# Reading a minibinder interface on an SMI1/KNR4 family protein

The starting design is an 84-residue minibinder that lays its third helix across a loop-rich surface of an SMI1/KNR4 family protein from Paenibacillus. All structures and binding outcomes here are computed, and none has been measured.

Target sequence: MKKMFSLYRKVFTMNRMGSSLRQAYGSYPIPLVIHRLLELSQEYTAKGFDMSWIGFRMTGSYAPYSITPPDLIPFAETGGGGIHFGFLTDFGKVKNLESAAIVCVTPTNDPPIRLIARNMAEFLDLVVSVPHAEHLESWWASTDEEMKRQEEAQFEAESPVPITQTRKEIFERLRSEFGAKPRAVLPYLREVLRERESSCSLLTLDGLGVMDEDAPSERFDFDASRAETKRELSRMRTYLSNASSTAAKLAFIRDANYWYVLDRDQPSPVFKLLRETMLSLDLQDEAARLFDIDL

Starting binder: MTKEEERKEILEEIEQAEKDFKKFLRDFFAKFGNYFDLDGVDFAEFLYNEFVEHDELHTDEDTILADNVYNKYRMKVKSLRRKL

Backbone model:
């Protein structure tokens, strides 16, 4: 069993959307469902509870991990392990965030990125289908439904009664006010993955793929052990110069992110190359998330 | 260079990457007055324990930095092991 490194922040309740997160939405209007969930979260904070008790705490600021995709707009987190959920914009192909696929990012996992839901409404169905949203992270890889049900039953049995009662209240609110409908988790996750894989023009190492319609060429084979060398930089430049399709360049960006080559904490010639590539593809929102948001 | 010599060089690079990461960890925690023996340590488990159980000792920025450095180290080692 792989040991997970968990980046855990002591949590203050995030009931308001800060300026950095508003900037991260970029060209997208903020969906009404996000405002409604923030109001619900504020209501429970006033009662002395927050949504971290169901693993679904609303994000108030843009504080991405290095692995967070540049085309992801985070909106919630579990409250532990750095696990967060966001709208996948598919490099701007998505026009309405209410129809955007939902991605779970677990910075300490391998793989660290999981497509989890077709849209926000179905994601809320999943939230009410498990006792705590962190269980969605482990359901993704599960092949043993009985073991997962036993783990959830033990989680519920170990929860204090006031917490279990509040969880039931919030789930009833999500069902009645947001239309959430419980689902069979594992069959749903398998279906979403299958549909994504069949829809991608090019698969990528992070598992998200590229939705661009251009015929892809051979993918770039990154050598992350040499990423800062002049030779590897030259290989990247040559590849991007010769790439025949937008899909190949988008896949390059995803795989650079997967290998931690796309790293905002250590500006480099590679970092400049990737910024230039993003801007040449009209990826202004993605470039702003990586290079321009003052945190 | 023979295949065995190439493998030896790759294994030495993995070992050096570990030494560099241990140096980072020692320098990182020393600013909080903490000094750890990192020999034989499972780094993922160690960092989980320090950041979850002692989160009052460091900022969110410190946590994100340590995660980034750890995962860059981990991906460098993963890339090297693909060559073995």

Early in helix 3, binder Asp67 and Asn68 meet target Tyr65 and Ser66. Midway along, binder Met75 rests against target Tyr258, Trp259 and Tyr260. Toward the end, binder Lys78, Arg82 and Lys83 pair with target aspartates. This design is our first baseline.

## 1. Lys83→Ala

Binder Lys83, at the end of helix 3, forms a salt bridge with target Asp223 and a hydrogen bond to Ser225, though it sits near the like-charged Arg226. With alanine here, the predicted complex seems far more loosely bound, so lysine stays. No reliable pose emerges, suggesting that the lysine's favorable contacts outweigh any repulsion.

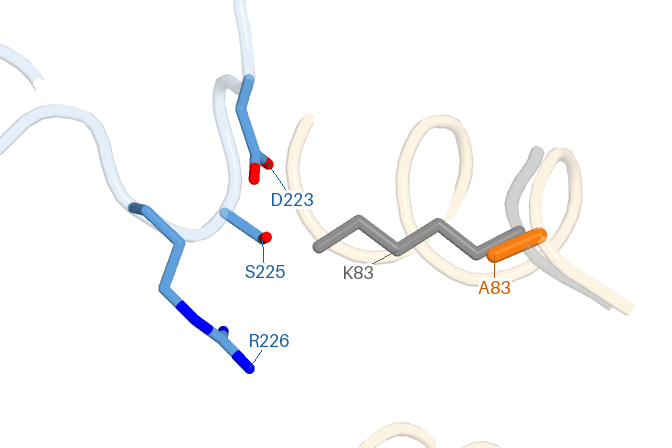
Lys83→Ala beside target Asp223, Ser225 and Arg226, with the old side chain gray, the new one orange and target residues blue. The close-ups each come from a single predicted structure, whose polar contacts are dashed; the text counts only contacts that most of the models share.

## 2. His58→Tyr

Binder His58 sits in a loop with no consistent target contact. Swap in tyrosine, and the binder is predicted to bind more readily, making this the new baseline. Tyrosine has no consistent partner either, so the contacts don't explain the gain.

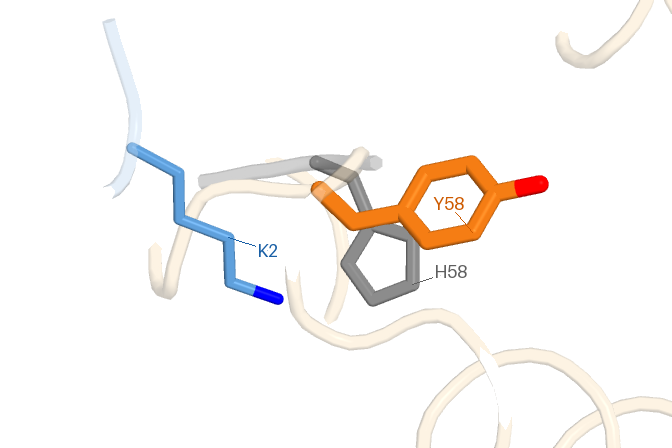
His58→Tyr near target Lys2, with the old binder overlaid on the new pose.

## 3. Glu56→Phe

Binder Glu56, in the same loop, also lacks a regular target partner. Checked in silico, phenylalanine looks like a large downgrade and is dropped. It makes no lasting contact, but the binder shifts position. Replacing a charge with a bulky aromatic ring may disturb the loop.

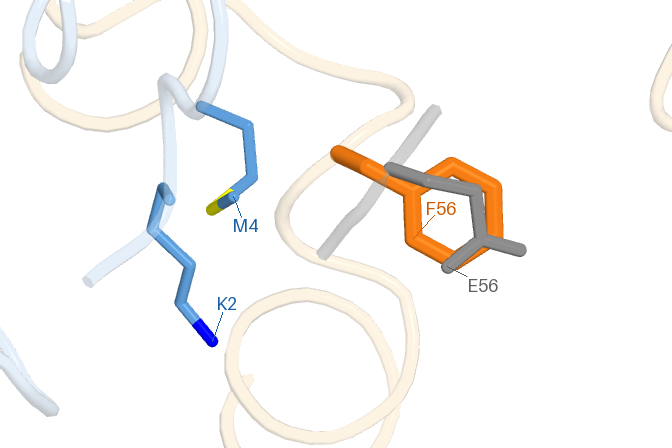
Glu56→Phe with target Lys2 and Met4.

## 4. Ile64→Val and Leu80→Asp

Toward opposite ends of helix 3, binder Ile64 leans on target Tyr65 and binder Leu80 on target Ser225. If both mutations are made, the binder is expected to bind far worse, and neither is kept.

The mutant has no dependable pose. Valine shortens a hydrophobic side chain, while aspartate brings negative charge near target Asp223. Either could be responsible.

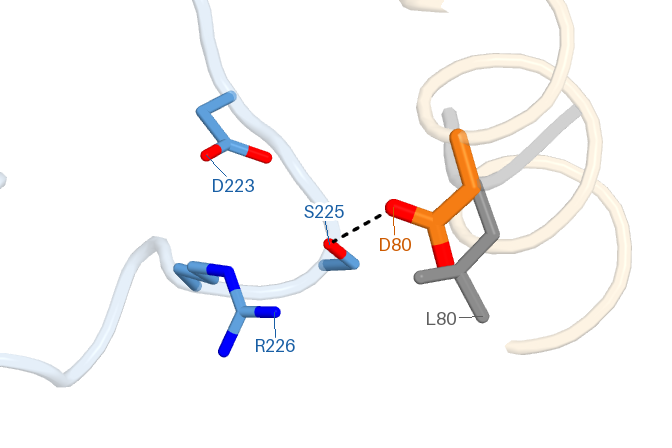
Leu80→Asp with target Asp223, Ser225 and Arg226.

## 5. Lys78→Phe and Arg82→Phe

Binder Lys78 forms a salt bridge with target Asp110 and a hydrogen bond to Tyr258, while binder Arg82 pairs with target Asp221. Both lie against target Trp259. Carrying two phenylalanines, the binder is predicted to attach far less firmly, so the baseline stands.

No convincing pose is found. Aromatic rings might suit the tryptophan, but they probably cannot make up for the lost charge pairing.

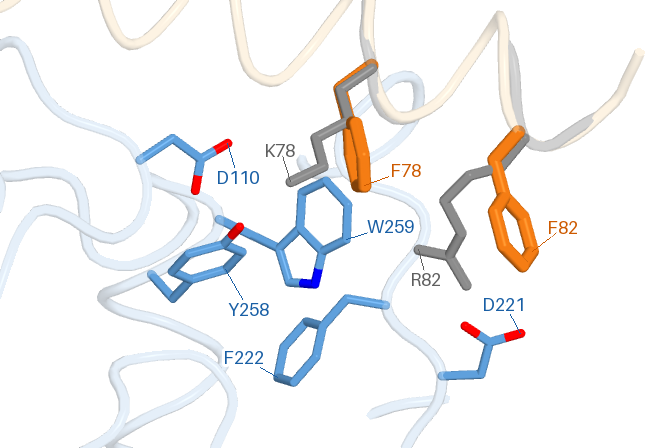
Lys78→Phe and Arg82→Phe overlaid on the earlier pose, with target Asp110, Asp221, Phe222, Tyr258 and Trp259.

## 6. Asp60→Glu

Binder Asp60, early in helix 3, has no persistent target contact. With glutamate, the modelled complex seems about as tightly bound, and aspartate stays. The longer side chain approaches the like-charged target Glu77, apparently at little cost.

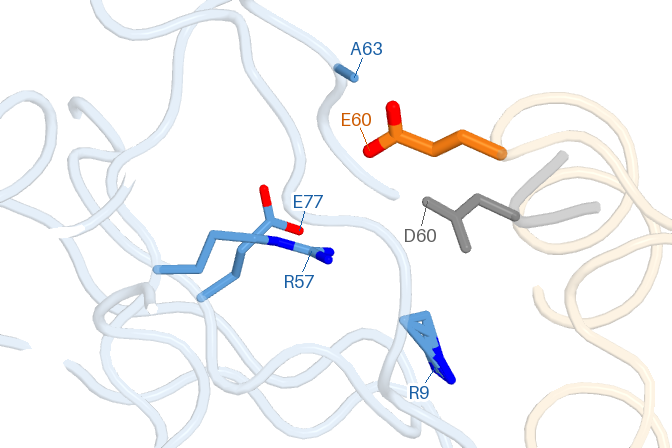
Asp60→Glu with target Arg9, Arg57, Ala63 and Glu77.

## 7. Asp55→Asn and Leu57→His

Neither of these binder loop residues regularly touches the target. Make both swaps, and the binder is predicted to bind much less readily, so the pair is set aside.

Binder Asn55 only grazes target Lys10, and binder His57 finds no stable partner. The pose moves, and binder Lys72 loses its packing against target Tyr260. The damage may therefore be indirect, and this mutant cannot assign it to either mutation.

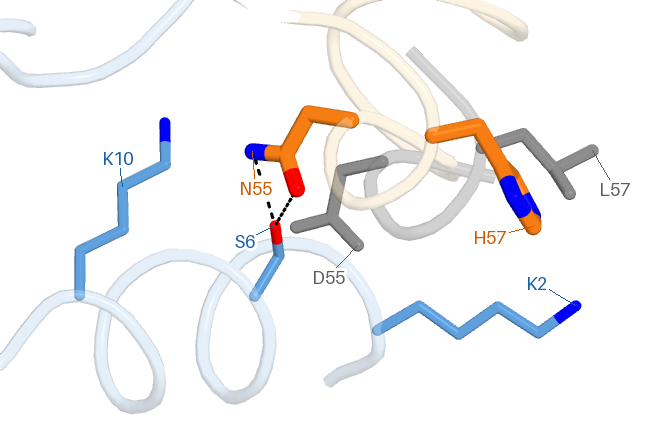
Asp55→Asn and Leu57→His with target Lys2, Ser6 and Lys10.

## 8. Asn34→Arg and Asp67→Ile

Binder Asn34 is a loop residue without a settled target contact, while Asp67 on helix 3 lies against target Tyr65. Checked computationally, the pair looks like an upgrade and becomes the baseline.

Binder Arg34 remains unengaged, but Ile67 nestles against target Tyr65, Pro107 and Thr108. Hydrogen bonds also appear from binder Tyr48 to target Glu134 and from binder Arg82 to the backbone of target Phe222. A hydrophobic side chain plausibly suits the tyrosine and proline better than a carboxylate does, though neither mutation is tested alone.

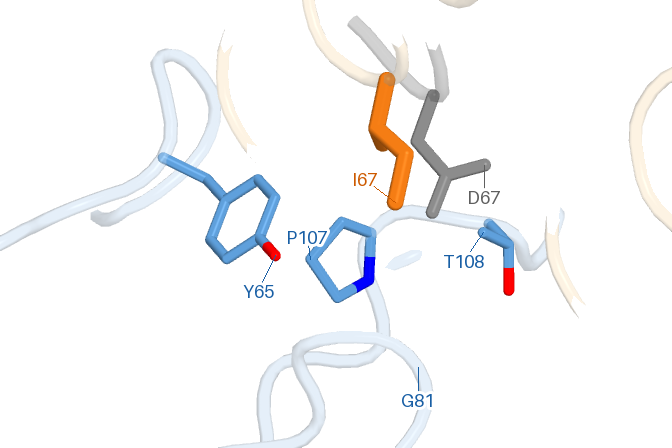
Asp67→Ile with target Tyr65, Gly81, Pro107 and Thr108.

## 9. Ile67→Phe

Binder Ile67 now touches target Tyr65, Pro107 and Thr108. If it becomes phenylalanine, the binder is expected to bind about equally well, so isoleucine stays.

The ring keeps target Tyr65 and Thr108 and trades Pro107 for Gly81, while binder Arg82 loses its bond to target Phe222. This patch seems to accept more than one hydrophobic shape.

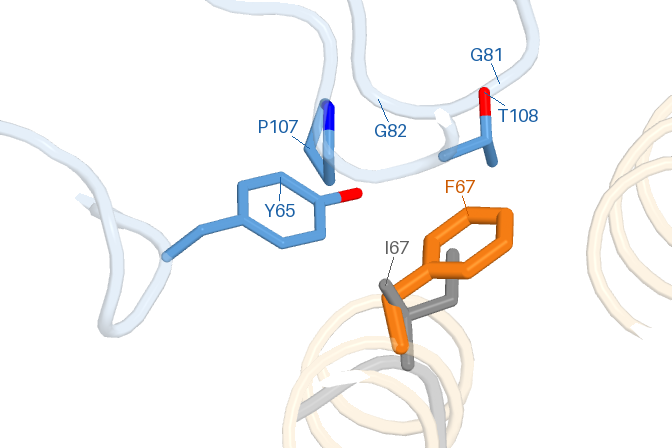
Ile67→Phe with target Tyr65, Gly81, Gly82, Pro107 and Thr108.

## 10. Arg74→Leu

Binder Arg74, midway along helix 3, lies against target Asp110 and forms a salt bridge with it. Carrying leucine, the binder is predicted to attach less firmly, and arginine is retained. Leucine makes no sustained contact, so in this baseline the lost salt bridge probably goes uncompensated.

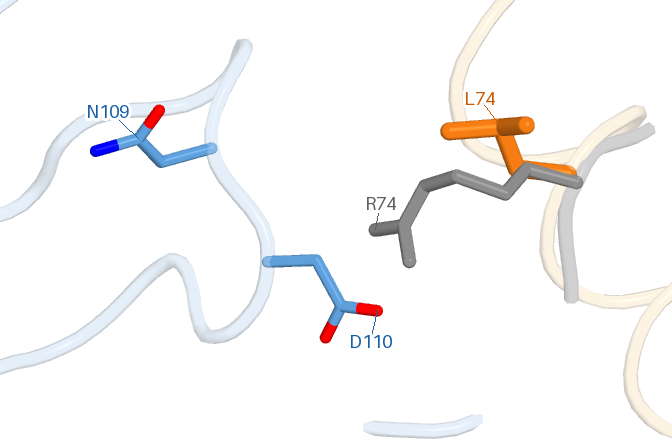
Arg74→Leu with target Asn109 and Asp110.

## 11. Asn71→Gly

Binder Asn71, on helix 3, hydrogen-bonds to the backbone of target Pro107 and rests on Tyr260. With glycine, the modelled complex seems more tightly bound, and this mutant becomes the baseline.

Glycine only brushes target Tyr260, but new packing appears elsewhere: binder Ala44, Tyr48 and Asp55 meet target Thr108, Gly80 and Ser6, respectively. Glycine usually costs helix stability, yet removing this side chain may let more of the binder settle onto the target.

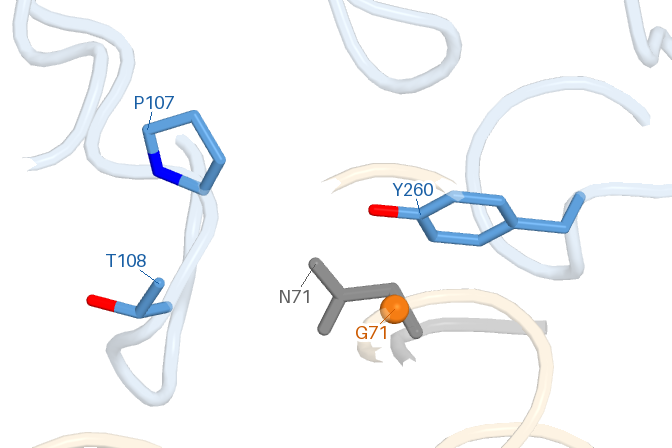
Asn71→Gly with target Pro107, Thr108 and Tyr260.

## 12. Asn68→Phe

Binder Asn68, a helical turn earlier, hydrogen-bonds to target Asp265 and to the side chain and backbone of Ser66. Put phenylalanine there, and the binder is predicted to bind far less readily, so asparagine stays. There is no trustworthy pose to inspect, but the ring cannot reproduce those bonds and may also crowd the site.

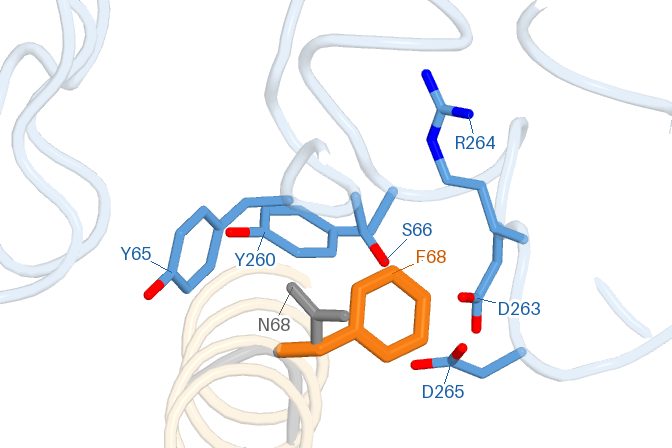
Asn68→Phe overlaid on the earlier pose, with target Tyr65, Ser66, Tyr260, Asp263, Arg264 and Asp265.

## 13. Arg74→Leu alongside Gly71

In the current baseline, binder Arg74 pairs with target Asp110 and also hydrogen-bonds to the backbone of Thr108 and Asn109. Checked in silico here, leucine looks like a wash and is not adopted.

Leucine just skims target Thr108, and binder Met75 gains packing against target Pro112. Binder Asp55 loses its packing on target Ser6, and binder Asp60 its salt bridge to target Lys10. These contacts don't readily explain the difference from mutant 10, though the broader interface may depend less on the arginine.

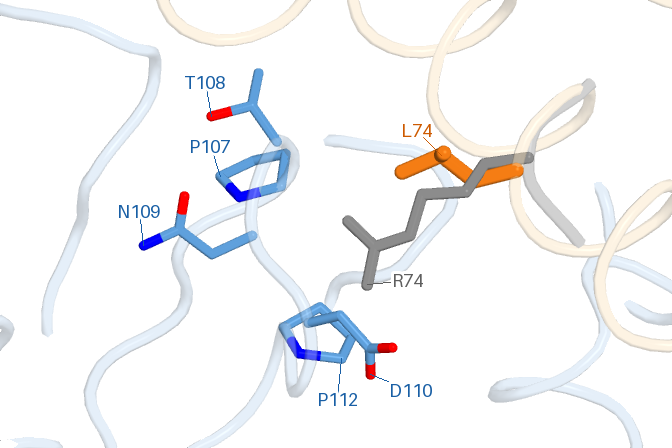
Arg74→Leu with target Pro107, Thr108, Asn109, Asp110 and Pro112.

## 14. Ala44→Pro and Asp55→Asn

Binder Ala44, on helix 2, touches target Thr108. Binder Asp55 hydrogen-bonds to target Ser6 and lies against Lys10. If both are changed, the binder is expected to bind about as well, and the baseline holds.

Proline keeps the Thr108 contact, while asparagine bonds to target Arg9 instead. Binder Asp60 and Lys72 lose their respective links to target Lys10 and Gln266. Tolerance of Asn55 here casts suspicion on Leu57→His in mutant 7, although the backgrounds differ.

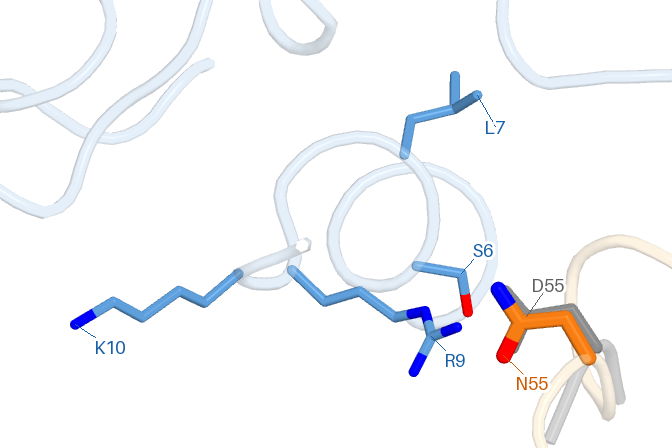
Asp55→Asn with target Ser6, Leu7, Arg9 and Lys10.

## 15. Asp55→Ser

Here binder Asp55, which contacts target Ser6 and Lys10, changes alone. Carrying serine, the binder is predicted to attach with similar firmness, so aspartate remains.

Serine scarcely reaches target Arg9. Binder Val52 and Arg74 lose packing against target Lys3 and Asp110, respectively, and binder Lys72 loses its bond to target Gln266. Those contacts seem to contribute little.

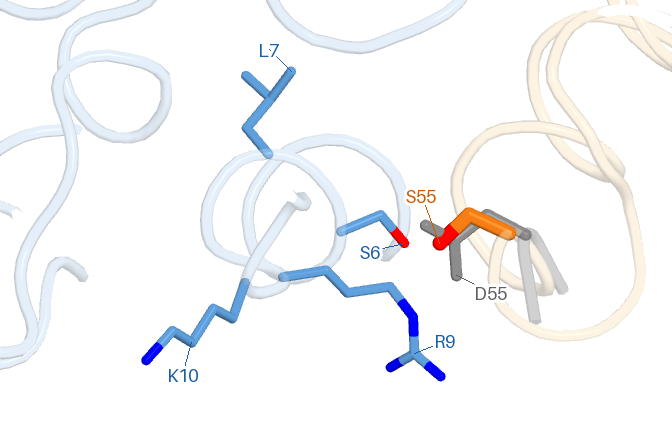
Asp55→Ser with target Ser6, Leu7, Arg9 and Lys10.

## 16. Asn68→Arg and Leu80→Val

Binder Asn68 bonds to target Ser66 and Asp265, and binder Leu80 rests on target Ser225. With both mutations, the predicted complex seems far more loosely bound, and neither is carried forward.

Arginine reaches instead for target Tyr65 and the backbone of Pro64, while valine hardly meets Ser225. Binder Lys72 and Ser79 lose hydrogen bonds to target Gln266 and Asp223, respectively, and binder Lys76 no longer packs against Ser225. Both ends of the helix appear disturbed, so either mutation could contribute.

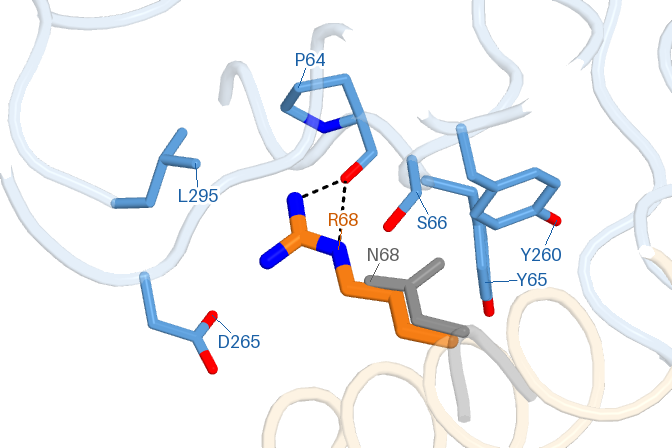
Asn68→Arg with target Pro64, Tyr65, Ser66, Tyr260, Asp265 and Leu295.

## What this target wants from a binder

The best design is mutant 11, which carries Asn34→Arg, His58→Tyr, Asp67→Ile and Asn71→Gly and is predicted to bind far better than the start.

Its sequence: MTKEEERKEILEEIEQAEKDFKKFLRDFFAKFGRYFDLDGVDFAEFLYNEFVEHDELYTDEDTILAINVYGKYRMKVKSLRRKL

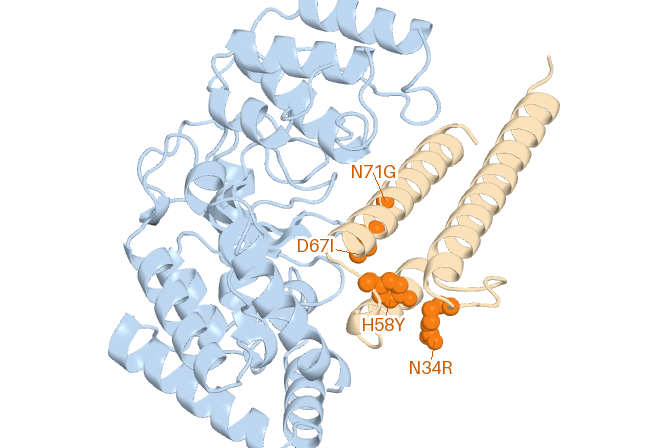
The whole final complex, with the target pale blue, the binder pale orange and side chains that differ from the start as orange spheres.

The predictions favor an interface carried by binder helix 3, with a hydrophobic residue at 67, a compact hydrogen-bonding asparagine at 68 and glycine at 71. Binder Met75 covers the target's aromatic patch, though no mutant tests it. Positive side chains are favored at 78, 82 and 83, facing target Asp110, Asp221 and Asp223, with the cleanest evidence for Lys83. Binder Arg74 matters less once Gly71 is present.

Outside that helix, the predictions favor tyrosine at binder position 58 and tolerate small polar residues at 55. They argue against phenylalanine at 56 or 68 and against stripping the positive charge from the helix's end. Binder Leu57, Ile64 and Leu80 are safest left alone, although each is tested only in double mutants.